# Nanobody design against a DjlA N-terminal domain protein

The target is a co-chaperone DjlA N-terminal domain-containing protein from Verrucomicrobiaceae.

Target sequence: MTDHLASALLAAVSYIERRDVSEEIADEDVRVLEEIFHHLHLCSEAERECIRECARIVATQVTDARHRQSLSAVIENLDP

Starting nanobody, numbered sequentially along the chain: QVQLQESGGGLVQAGDSLRLSCAASGRTVVIYAVGWFRQAPGKEREFVAGISIIAGRTHYADFVKGRFTISRDNVKNTVYLQMNSLKPEDTAVYYCAASDSPGAEYRPSDMDYWGQGTQVTVSS

Modelled complex:
Amino acid sequence: MTDHLASALLAAVSYIERRDVSEEIADEDVRVLEEIFHHLHLCSEAERECIRECARIVATQVTDARHRQSLSAVIENLDP
Amino acid sequence: QVQLQESGGGLVQAGDSLRLSCAASGRTVVIYAVGWFRQAPGKEREFVAGISIIAGRTHYADFVKGRFTISRDNVKNTVYLQMNSLKPEDTAVYYCAASDSPGAEYRPSDMDYWGQGTQVTVSS
């Protein structure tokens, strides 16, 4: 079952994680990612598992190694 | 509570390399950032290098000038500081610190957990 909210979130997070930007923008991206994951850690375990499962599915569909790595990082950062 | 333990310090000659380790243990808390700090006698504790656990990005104090590298091993729950081209000025107690809040700016006051420190001495 595809969760479109989880998929939308993953698309945004993975985009930020994969882009090449100046150090100034990269520092801001760190703050944004930390804020996003702060809220994800406040979610229920069921909600986090939904996101992890969606990330695993998307990882089988993408061919770019950097994209796949970003999805693995999301899974790791949401481990209980 | 997170407990941090540094290791790898010692006495070396100028130009040598050392690798410091910071192992985390204890109760589960989400760690957002880990930093290395140092304190020479009579000086204030100063930032050396940091890594955002969530974003995977590294940050370095200006005086590092590419000589030091911070990295981590998620499997071992350990953060490393590789120190190359050591100078006598690098002599200090090195501390590992961690933040359990997002948005750390790597000030000592931003860090929630501290290790006991490991001595690094660089002789000329």

Every structure here is computed, and every gain, loss or tie is an estimate rather than a measurement.

## CDR2 and its neighbors

The first design combines S52G, A55L and P102F, and predicted affinity decreases sharply. In the starting nanobody, our first incumbent, S52 donates a hydrogen bond to target E34, A55 rests on target V30, and P102 lies against target E34 and H38. Glycine removes that hydroxyl while the other mutations add bulk, but no reliable pose emerges to tell us which matters.

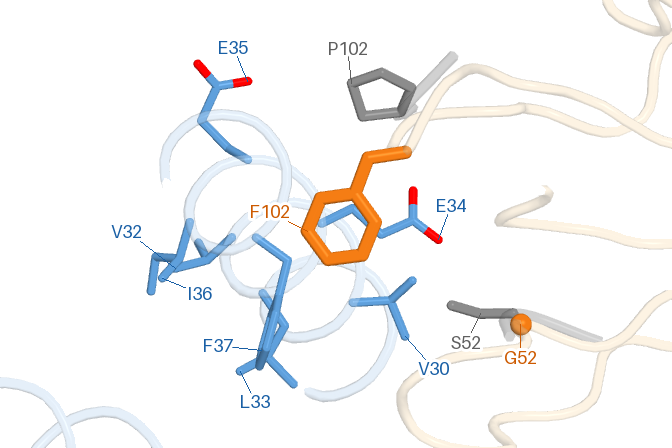
P102F and S52G laid onto the earlier pose near target V30, E34 and E35, with old side chains gray, new ones orange and target residues blue. In every panel, a dashed line is a polar contact in that particular model; only those that persist from model to model count as bonds in the text.

Next come V30K, S52F and I54R, and the modelled interface deteriorates badly. The incumbent's V30 touches target H41, while its I54 nestles among target L33, E34, F37 and N77. The new placement is uncertain, though putting charges at two nonpolar contacts and removing the serine's bond could all contribute.

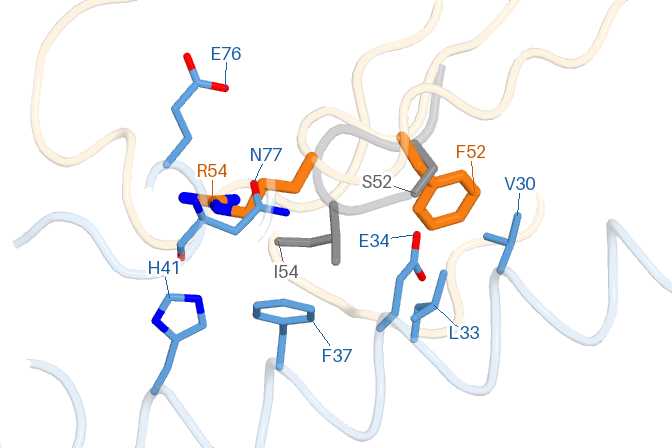
I54R and S52F laid onto the earlier pose beside target L33, E34, F37 and N77.

## CDR3 and the edge of the site

With A104S and R107G, predicted affinity is essentially unchanged. Binder residue 104 only grazes target E34 as either alanine or serine, and residue 107 has no lasting contact in either form. The incumbent stays.

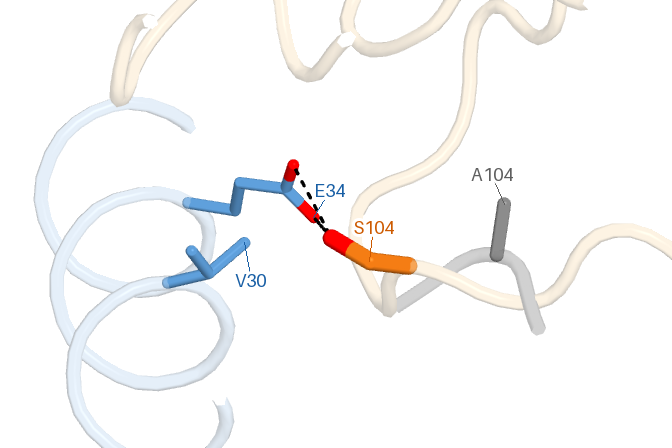
A104S near target V30 and E34.

E105R with M111F is expected to enhance affinity greatly, and this design becomes the incumbent. The binder's E105 had no stable partner, whereas R105 leans on target R31 despite their shared positive charge. Residue 111 makes no steady contact before or after. Elsewhere, binder Y32 reaches target H41, R57 bonds to the backbone of target E23, and P102 adds target E35. Dropping a negative charge near an acidic surface may help, as may better loop support, but we cannot separate the two mutations.

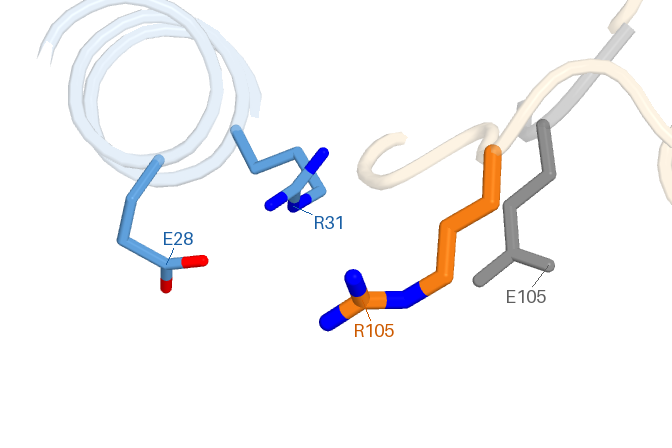
E105R beside target E28 and R31.

## The loops around target E34

Now take I54L, R57K and G103Y, which are computed to be strongly unfavorable. In the incumbent, R57 forms a salt bridge with target D27, and the backbone of G103 hydrogen-bonds to target E34. Lysine keeps the charge but loses arginine's broad bonding group, leucine reshapes the contact with target F37, and tyrosine restricts the backbone. Without a dependable pose, these remain possibilities.

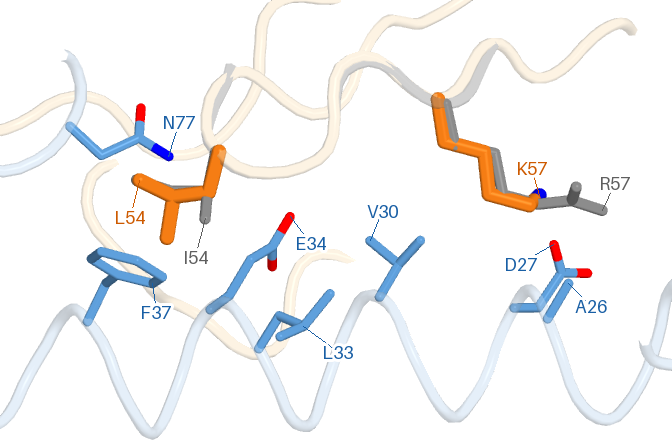
I54L and R57K laid onto the earlier pose near target D27, V30, L33 and F37.

Predicted affinity also falls steeply with I54L, G103H and R105Y, and the model finds no convincing placement. This design leaves the binder's R57 intact, so keeping that arginine is not enough. Like the previous one, it alters the isoleucine against target F37 and puts a ring in place of the glycine beside target E34.

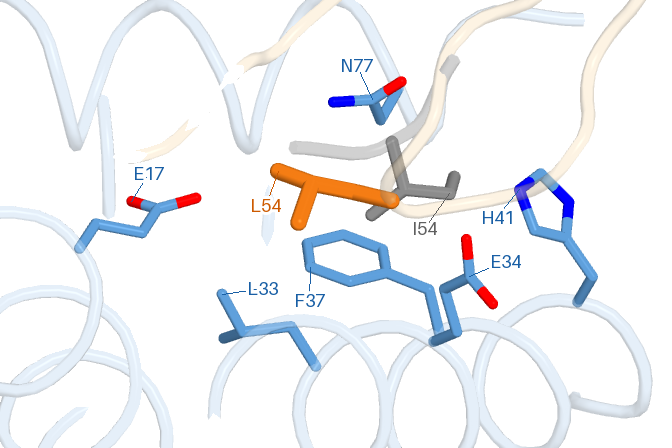
I54L among target L33, E34, F37 and N77.

V30L, Y32W and G103H together are expected to reduce affinity severely. The incumbent's Y32 hydrogen-bonds to target H38 and H41, and its V30 also touches that H41. Tryptophan lacks tyrosine's hydroxyl, and all three replacements need more room. Crowding is plausible, but the pose is unresolved.

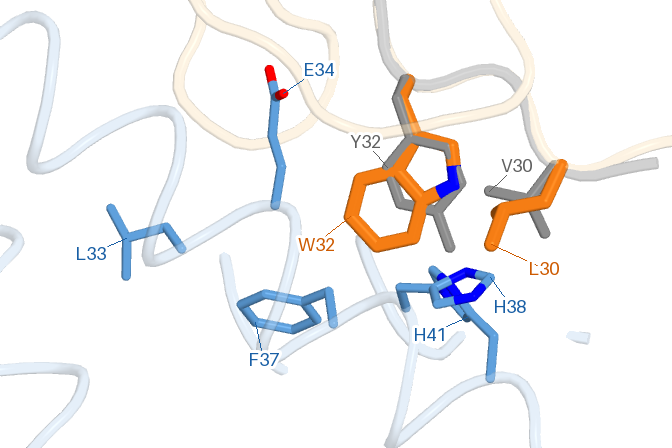
Y32W and V30L laid onto the earlier pose near target E34, H38 and H41.

For R57P with R105E, the modelled interface is far poorer, with no trustworthy pose. Proline cannot reproduce the arginine's bonds to target E23 and D27. Glutamate might seem a good partner for target R31, yet it also returns negative charge to a binder facing many carboxylates.

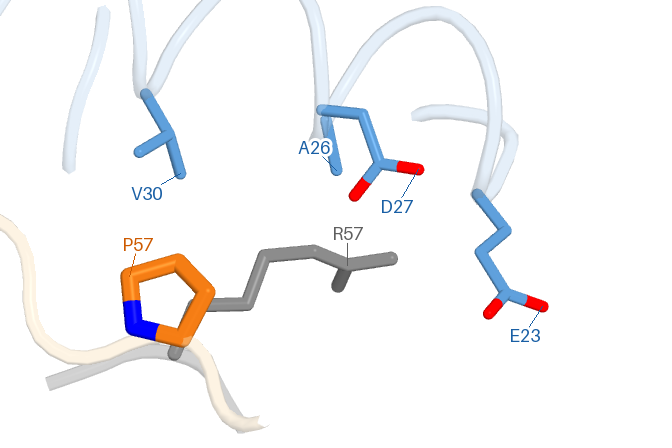
R57P near target E23, A26, D27 and V30.

I53L with G103N brings a large decrease in predicted affinity, this time with a pose we can inspect. Binder residue 53 just brushes target N77 either way. N103 keeps the backbone bond to target E34 and now lies against target R31, while binder R105 loses that contact and P102 loses target E35. The added side chain may be displacing its CDR3 neighbors.

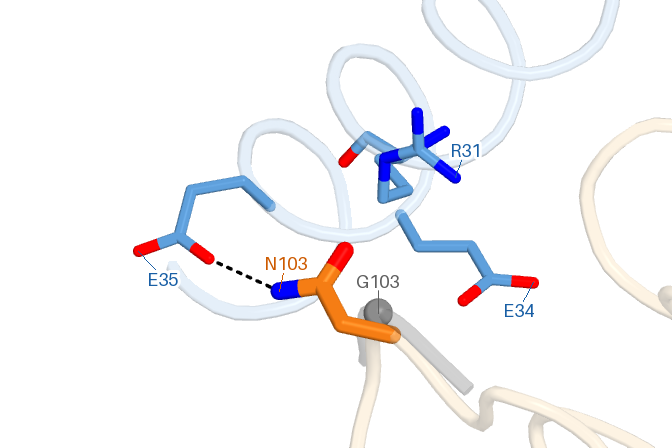
G103N beside target R31, E34 and E35.

The combination of A55W, G103T and R105S is computed to be highly unfavorable. It enlarges the small alanine on target V30, branches the residue bonded to target E34, and shortens the one against target R31. With the binding geometry uncertain, we cannot assign the loss.

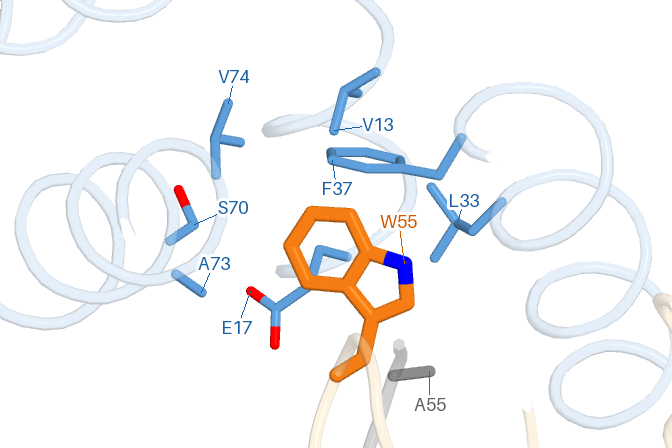
A55W with target L33, F37, A73 and V74.

S52A, G103V and R105K likewise make the modelled interface deteriorate greatly, leaving no credible pose. Lysine preserves the charge at binder position 105, but both other mutations disturb partners of target E34. Alanine has no hydroxyl to offer, and valine cannot adopt all of glycine's backbone angles.

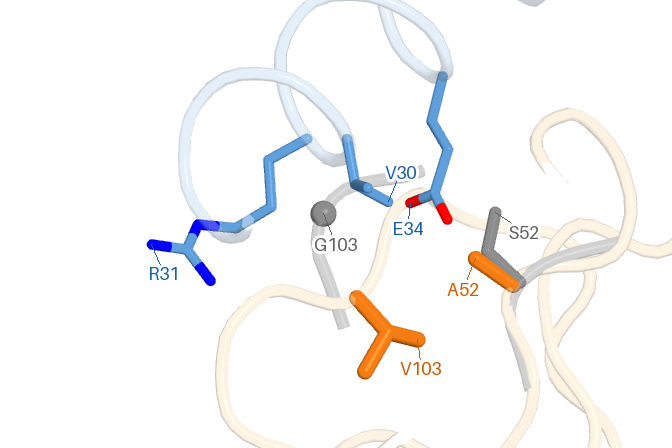
S52A and G103V laid onto the earlier pose near target V30, R31 and E34.

With V30Y, P102K and G103N, predicted affinity again drops a long way. The incumbent's valine touches target H41, and its proline spans target E34, E35 and H38. Lysine could in principle pair with those glutamates, but no settled pose appears. Replacing a rigid proline and the adjacent glycine may reshape the turn.

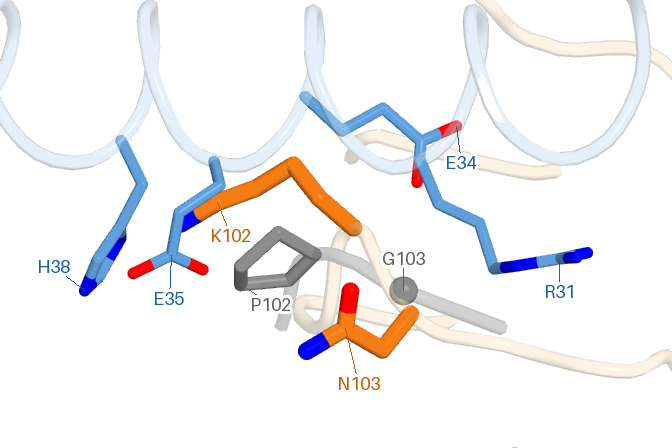
P102K and G103N laid onto the earlier pose near target R31, E34, E35 and H38.

## CDR2 and CDR1 along the helical face

S52R, I53L and R105G are expected to enhance affinity, and they join F111 in a new incumbent. Where the binder's serine offered a hydrogen bond, R52 makes a salt bridge with target E34 and lays its long side chain on target V30. L53 still only skims target N77. G105 has no steady contact, which ends the close approach of like charges at target R31.

Binder H59 gains a bond to target D27, and Y32 one to the backbone of target H38. In exchange, Y32 stops packing on target H41, P102 leaves target E35, and R57 loses its bond to the backbone of target E23. Better charge pairing is a reasonable explanation, though no mutation is tested alone. The presence of I53L here also suggests that G103N was the liability in their earlier pairing.

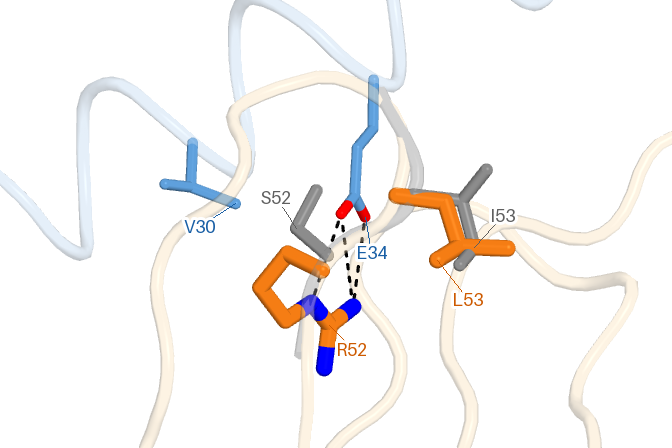
S52R and I53L near target V30 and E34.

A55I with P102R is expected to reduce affinity substantially. I55 extends from target V30 to L33 and F37, and R102 adds a salt bridge with target E35 and a hydrogen bond to target H38. However, binder V30 leaves target H41, and Y32 loses both its packing and its backbone bond at target H38. The new contacts seem to come at CDR1's expense.

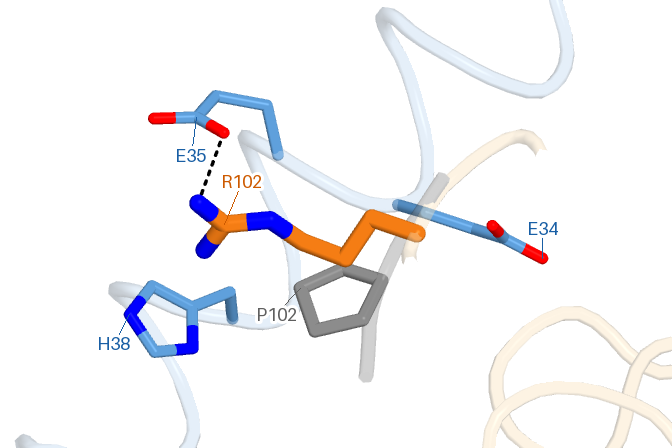
P102R beside target E34, E35 and H38.

V30I and I54R produce a large fall in predicted affinity. I30 keeps the contact with target H41. R54 still touches target F37 and bonds to target N77, but the isoleucine's backbone bond to N77 and its packing on target E34 are gone. Binder Y32 exchanges its bond to the backbone of target H38 for another to that residue, and P102 regains target E35. A long, charged side chain probably suits the patch around target F37 poorly.

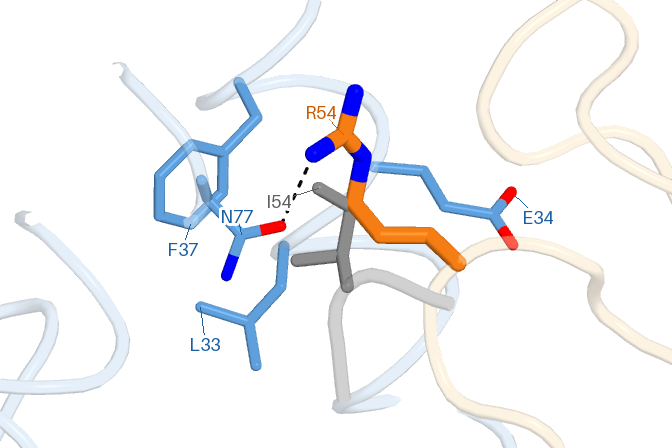
I54R among target L33, E34, F37 and N77.

The pair A55V and R57Y is computed to be unfavorable. V55 adds target L33 to its contact with target V30. Y57 retains only target V30, giving up the arginine's packing on target A26 and its salt bridges with target E23 and D27. The extra nonpolar contact apparently cannot repay the lost charge pairing.

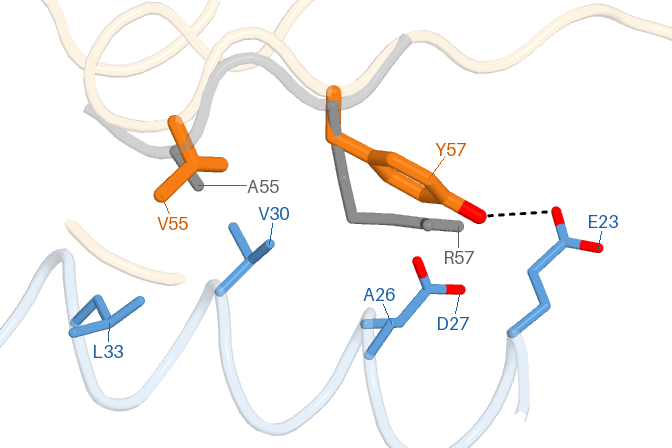
R57Y and A55V near target E23, D27, V30 and L33.

With V30H, R52T and P102N, the modelled interface deteriorates drastically and no clear pose remains. Threonine cannot form the salt bridge with target E34, and polar side chains replace the nonpolar ones against target H41 and H38. Any of these could contribute.

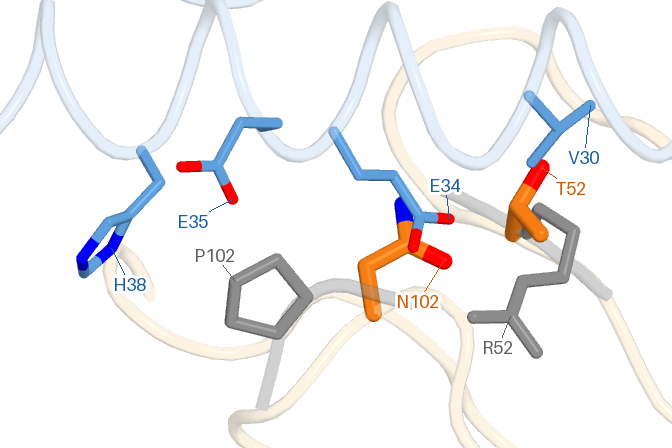
P102N and R52T laid onto the earlier pose near target V30, E34, E35 and H38.

V30P, Y32D and A55T are computed to be very unfavorable. P30 and T55 keep their respective contacts with target H41 and V30. D32, however, loses the tyrosine's hold on target H38 and places a negative charge beside target E34, a likely source of repulsion. Binder P102 picks up target E35, but R57 leaves target A26 and H59 loses its bond to target D27.

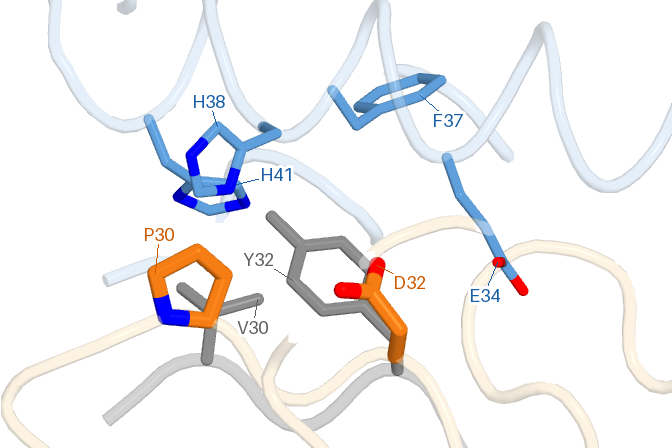
Y32D and V30P near target E34, F37, H38 and H41.

## The interface as a whole

The best design carries S52R, I53L, E105G and M111F. Its modelled interface is confident, and its predicted affinity is far above that of the starting nanobody.

Final sequence: QVQLQESGGGLVQAGDSLRLSCAASGRTVVIYAVGWFRQAPGKEREFVAGIRLIAGRTHYADFVKGRFTISRDNVKNTVYLQMNSLKPEDTAVYYCAASDSPGAGYRPSDFDYWGQGTQVTVSS

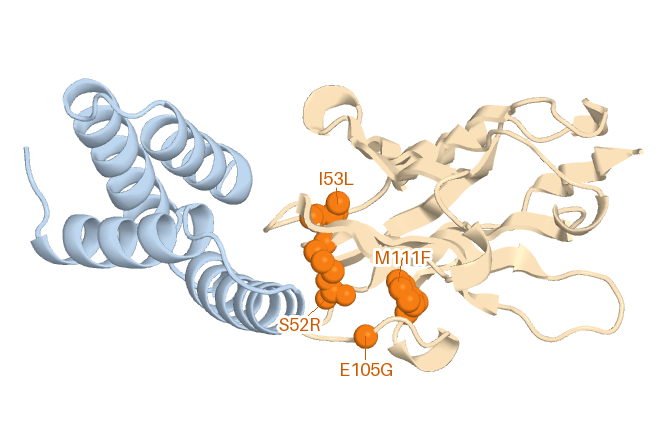
The whole final complex, with the target pale blue, the binder pale orange and the side chains that differ from the start as orange spheres.

The predictions favor a binder that meets this acidic helical face with well-placed arginines: R52 for target E34, and R57 for target E23 and D27, supported by H59. Both arginines also cover target V30. Beside them, the models favor a branched, nonpolar I54 against target F37, with its backbone bonded to target N77, and a small A55.

Around target H38 and H41, the preferred binder residues are a compact V30, an aromatic Y32 and a rigid P102. Next to that proline, G103 offers its backbone to target E34. Every design replacing this glycine fares much worse in the models, although each carries other mutations too. Binder position 105 needs no direct contact, and positions 104 and 107 appear tolerant.

The predictions argue against negative charge beside target E34, positive charge at binder position 54, and added bulk at positions 55, 102 and 103. They favor new contacts that leave the hold of the neighboring loops largely intact.